Side-chain swaps in a minibinder against a bacterial helix-turn-helix protein

Target sequence: MPSTNANKIERSELFNTLFSEAEERNEFHAAGVKIEIAEQIFRMMEKRNMTQADLARKLGKNRAYVSKILKGNTNFTIETLVLIARSLEAEWDFQLVTSC

Starting binder, 94 residues: SITREELLKVVEEQKEQAKDYSPKLLKQFEKLQELVEKASEKQVQEIKNYIVDAGKNVIVQIAKYGKDRKSKHLAEILENLMQKAIEKVEKVLQ

The site on this helix-turn-helix protein was largely helical. Binder helix 1 lay against target L14, F15, L18 and F19, helix 3 ran from that hydrophobic patch past R25 and F28 to I35 and E36, and helix 4 covered the surface around E39, F42 and K71. All structures and binding outcomes here were predicted by computer, and none was measured in an assay. Each trial changed the incumbent, the best binder so far, and was compared with it.

Trial 1 combined K9->R + E13->D. Binder K9 had grazed target S12, while E13 had hydrogen-bonded to S12, including its backbone, and touched F15. The model rated the variant far less likely to bind. D13 held no steady contact, and R9 sat near the like charge of target R11. Shorter reach and repulsion may both have hurt.

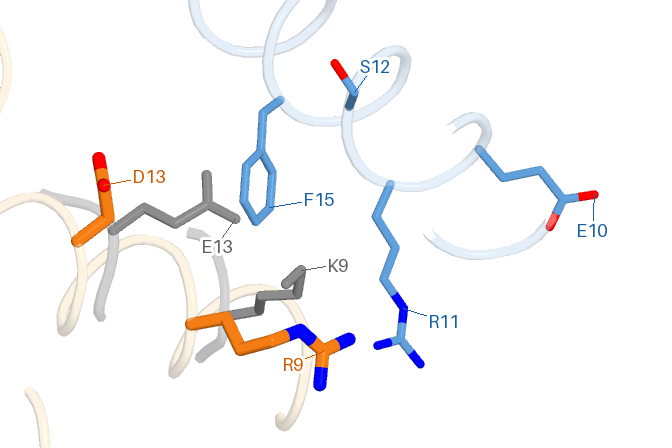
K9->R + E13->D near target R11, S12 and F15, with old side chains gray, new ones orange and target residues blue. The close-ups each come from a single predicted structure, whose polar contacts are dashed; the text counts only contacts that most of the models share.

Trial 2 made Q17->M + L74->Q. Binder Q17 had touched target I9 and hydrogen-bonded to R11, and L74 had brushed I35 and E39. By the model, this design was more likely to bind, and it became the incumbent. M17 packed against target F15, while Q74 only skimmed E39. Methionine suits an aromatic neighbour, and glutamine tolerates an acidic one better than leucine does, so either could have helped.

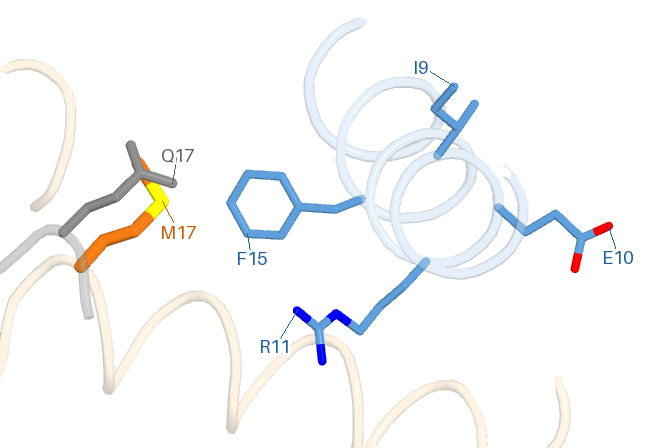
Q17->M among target I9, R11 and F15.

Trial 3 paired E6->I + K84->H. Binder E6 had rested on target L14, and K84 had scarcely reached N73. Binding was predicted to be much less likely. H84 remained marginal. I6 spread across target R11, L14, F15 and L18, but binder V10 lost L14 and L18, and Q14 lost F19. The isoleucine may have displaced existing packing.

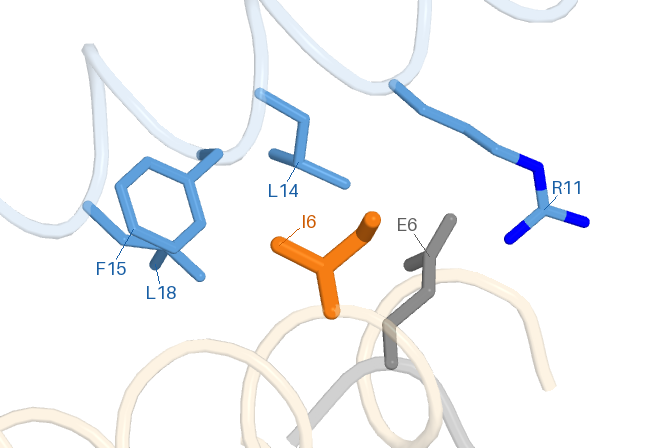
E6->I beside target R11, L14, F15 and L18.

In trial 4, N49->L + N80->Q replaced the binder's hydrogen-bond partner for target R25 and a residue lying against K71. The modelled chance of binding fell sharply. Both new residues still touched those neighbours, but leucine cannot accept a hydrogen bond from arginine, a plausible part of the cost.

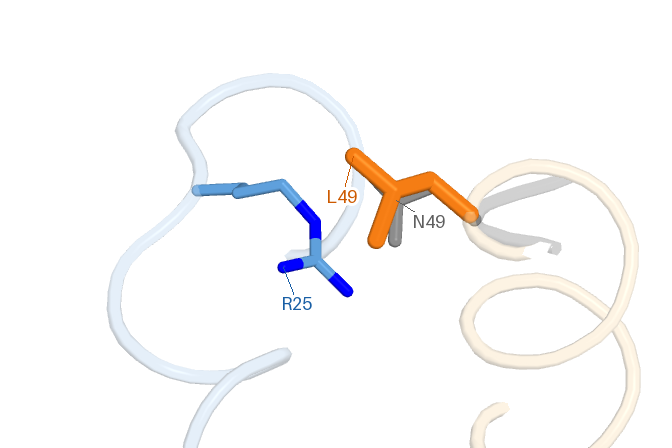
N49->L beside target R25.

Trial 5 tried I2->L + K56->R. Binder I2 had touched target L14. K56 had lain against F19, E23 and F28, with a salt bridge to E23 and a hydrogen bond to the F19 backbone. The result was far less likely to bind, by the model. L2 added target L18, and R56 kept the packing and salt bridge but lost the backbone bond. Arginine's broad tip may have fitted poorly where lysine's compact amine had sat.

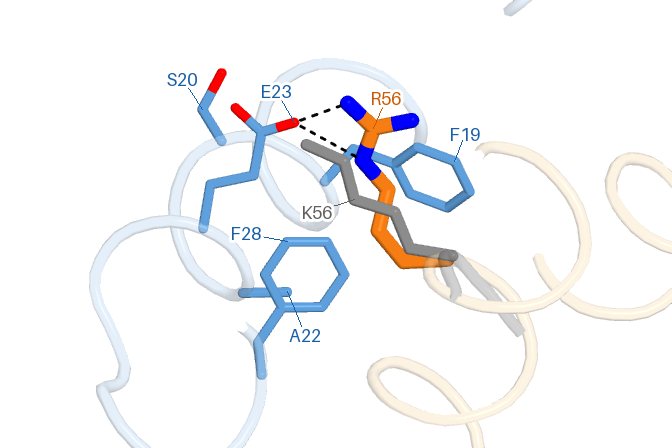
K56->R near target F19, E23 and F28.

Trial 6 introduced Q61->K + L81->H. Binder Q61 had packed against target I35, and L81 had grazed A31 and I35. The model judged this pair more likely to bind, so it joined M17 and Q74 in the incumbent. K61 kept I35, added packing and a backbone hydrogen bond at G32, and formed a salt bridge with E36. H81 settled onto I35. A positive charge plausibly suited this acidic stretch, though the two swaps were not separated.

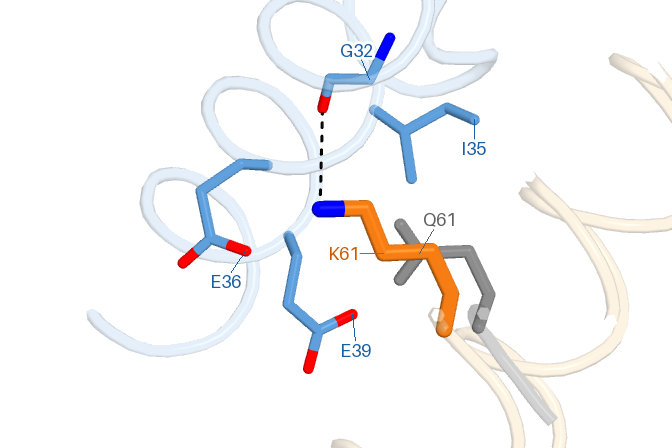
Q61->K along target G32, I35 and E36.

Trial 7 made N57->R + K61->A. Binder N57 had touched target F28 and hydrogen-bonded to its backbone, while K61 had engaged G32, I35 and E36. The variant was less likely to bind in the model. R57 stretched over target F28, A31, G32 and I35 without the backbone bond, and A61 made no lasting contact. Broader packing apparently did not repay the lost polar bonds.

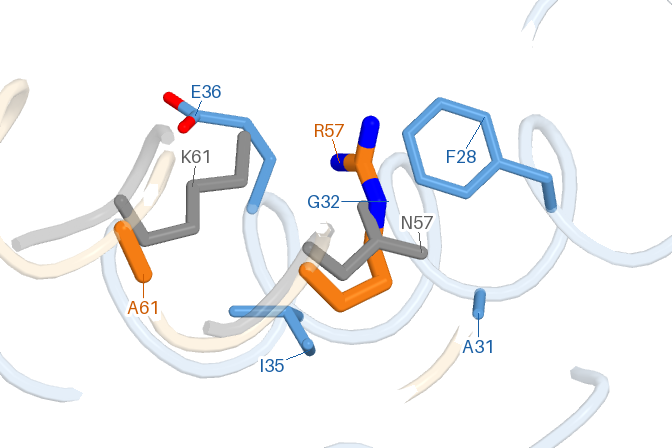
N57->R + K61->A near target F28, G32, I35 and E36.

Trial 8 combined K56->L + V60->T. Binder K56 had bridged target F19 and E23, whereas V60 had no regular partner. Predicted binding became less likely. L56 packed against target F15, F19 and F28 but made neither polar bond, and T60 just reached F19. Binder Q14, V52 and I59 all lost F19, suggesting disturbed packing around that ring.

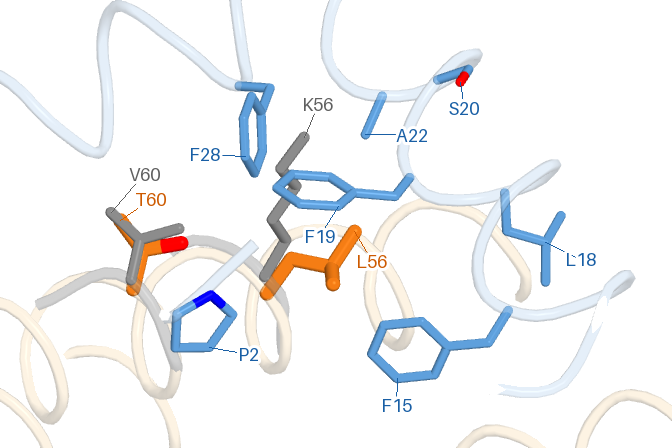
K56->L + V60->T near target F15, F19 and F28.

In trial 9, K56->R + R69->G altered the same lysine and a binder loop residue that had brushed target R43. The model made binding far less likely. R56 again kept the salt bridge to target E23 but missed the F19 backbone, and G69 had no steady partner. Glycine may also have loosened the loop.

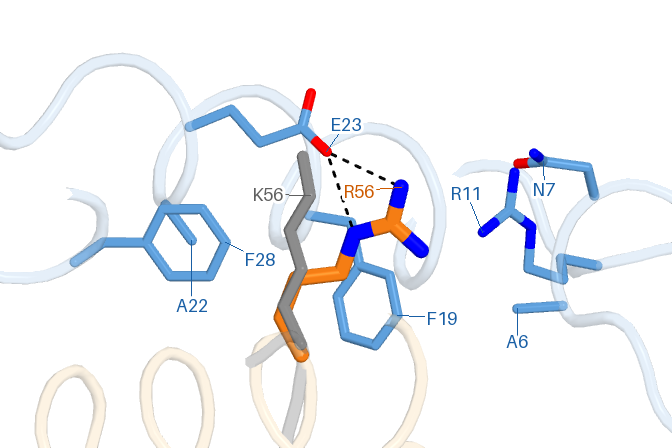
K56->R beside target F19, E23 and F28.

Trial 10 paired K56->R + K61->I, exchanging the binder lysines that met target E23 and E36. This design was much less likely to bind, the model indicated. I61 retained only target I35, and R56 lacked the F19 backbone bond. Losing a backbone bond at each position, plus the E36 salt bridge, probably contributed.

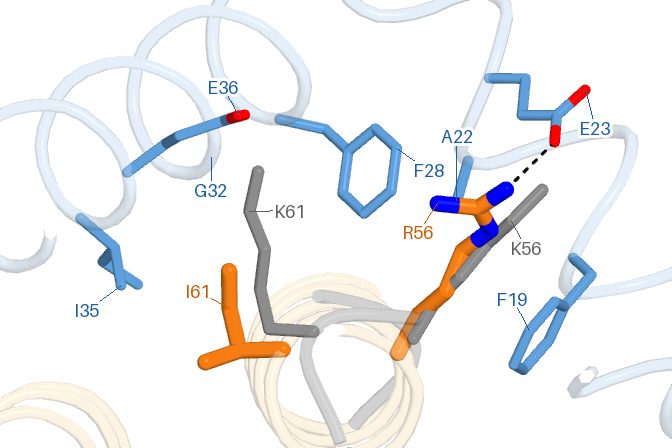
K56->R + K61->I near target F19, E23, I35 and E36.

Trial 11 tried V52->L + D53->I. Binder V52 had nestled against target L18 and F19, while D53 had formed a salt bridge with R25 and touched F28. The computed likelihood of binding dropped steeply. L52 lost F19. I53 touched target R25, E27 and F28 but offered no charge, and binder N49 lost its hydrogen bond to R25. Leaving that arginine without polar partners was probably costly.

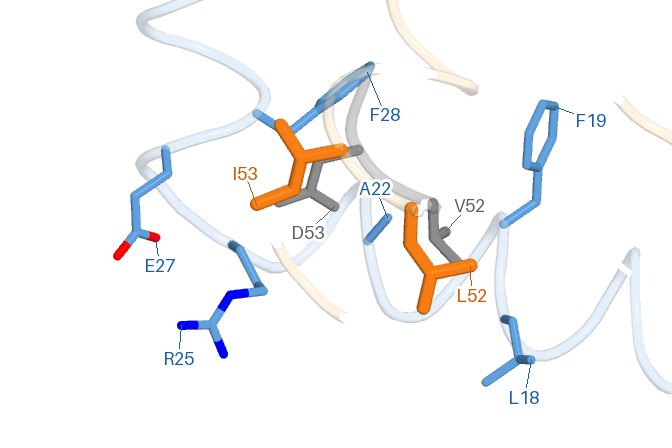
V52->L + D53->I around target L18, F19, R25 and F28.

Trial 12 made E13->S + V52->I. Binder E13 had hydrogen-bonded to target S12, and V52 had touched L18 and F19. By the model, the variant was far less likely to bind. S13 kept only F15, and I52 only L18. Serine was presumably too short, and a second larger residue at 52 losing F19 suggested a space sized for valine.

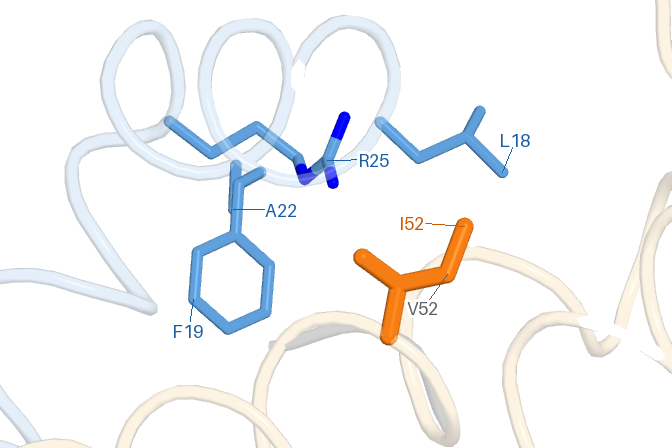
V52->I near target L18 and F19.

Trial 13 combined E13->N + Y65->N. Alongside binder E13's bonds to target S12, Y65 had hydrogen-bonded to E36 and rested on E39. The model again found binding much less likely. N65 hydrogen-bonded to target E39 instead, and N13 touched only F15. Like aspartate and serine, asparagine missed S12, so glutamate's length seemed to matter.

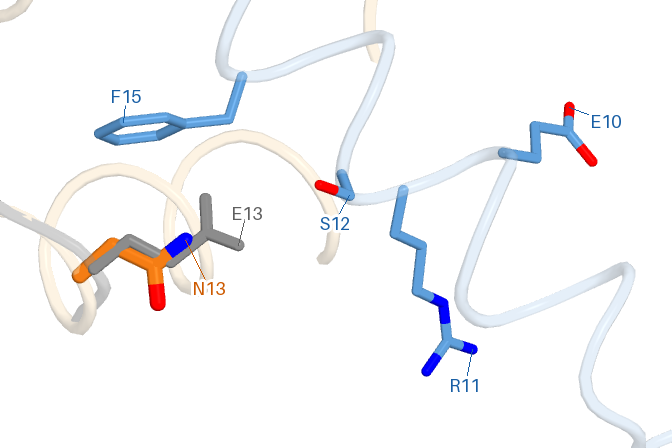
E13->N near target S12 and F15.

Trial 14 introduced N57->I + Q74->L. Binder N57 had bonded to the target F28 backbone, and Q74 by now had a hydrogen bond and packing with E39. The pair left the design less likely to bind, by the model. I57 touched target F28 and A31, and L74 only grazed E39. Each swap removed a hydrogen bond, and a new one from binder H73 to E39 apparently did not compensate.

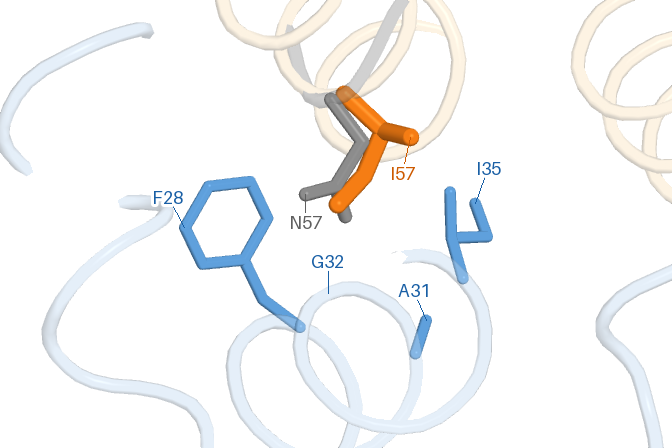
N57->I beside target F28 and A31.

In trial 15, I2->R + N80->D changed binder residues resting on target L14 and K71. Binding became far less likely in the prediction. D80 touched K71 without forming a salt bridge. R2 found no stable partner, and binder E6 and V10 also lost L14, suggesting that helix 1 had loosened from the hydrophobic patch.

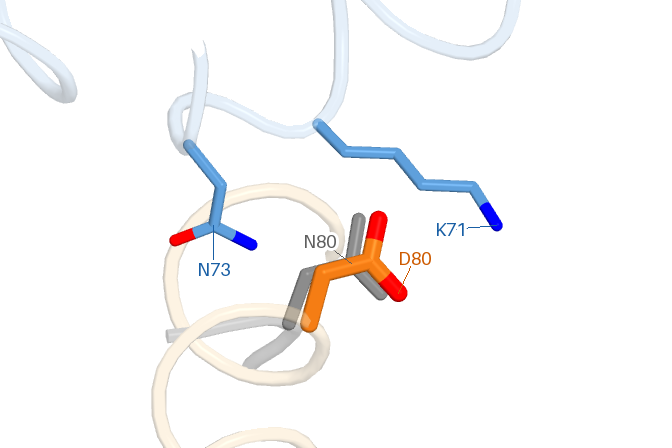
N80->D near target K71 and N73.

Trial 16 paired K56->R + K61->S, replacing the lysines bonded to the target backbone at F19 and G32. The model scored it as far less likely to bind. S61 scarcely reached target I35, and R56 missed the F19 backbone and approached the positive R11. Every variant carrying R56 had lost that bond and fared badly, which implicated the arginine without isolating it.

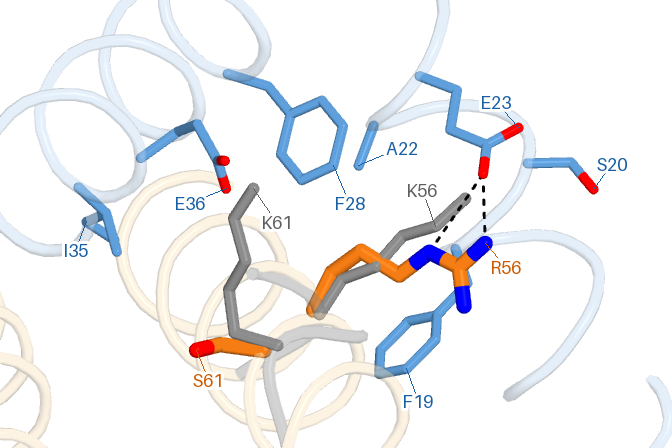
K56->R + K61->S near target F19, E23, I35 and E36.

Trial 17 made Q14->R + N49->M. Binder Q14 had lain against target F19, and N49 had hydrogen-bonded to R25. This variant was far less likely to bind, by the model. Its position on the target was too uncertain for contacts to explain the result.

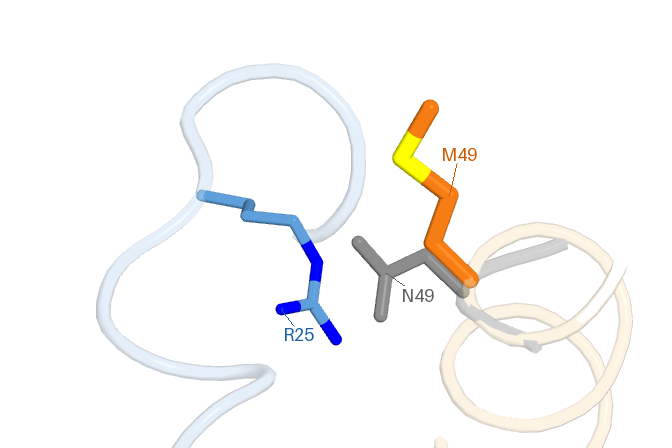
N49->M near target R25, with the variant laid onto the earlier design's pose.

The best design overall came from trial 6 and carried Q17->M + Q61->K + L74->Q + L81->H. It was predicted to be far more likely to bind than the start, with a confidently modelled interface.

Final binder: SITREELLKVVEEQKEMAKDYSPKLLKQFEKLQELVEKASEKQVQEIKNYIVDAGKNVIVKIAKYGKDRKSKHQAEILENHMQKAIEKVEKVLQ

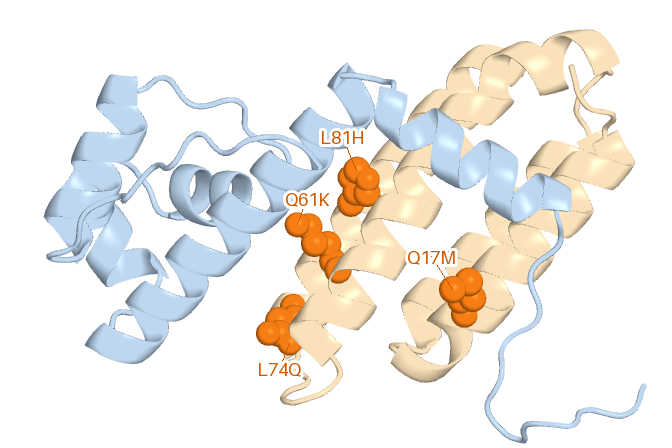
The whole final complex, with the target pale blue, the binder pale orange and side chains differing from the start as orange spheres.

Because swaps came in pairs, preferences at single positions remain inferences. Over target L14, F15, L18 and F19, the predictions favored fitted hydrophobic packing from binder I2, V10, M17, V52 and I59. Around that patch they favored polar residues of the right reach: binder E13 for target S12, N49 and D53 for R25, and N57 for the F28 backbone. Lysines at binder 56 and 61 each supplied packing, a backbone hydrogen bond and a salt bridge, to target E23 and E36 respectively. Binder K64, Y65 and Q74 complemented the acidic E36 and E39, while I77 and H81 covered I35.

The predictions argued against shortening binder residue 13, enlarging 52, placing arginine at 56, putting a charge at 2, or trading polar bonds for hydrophobic bulk. Extra contacts alone did not make a design more likely to bind in the model.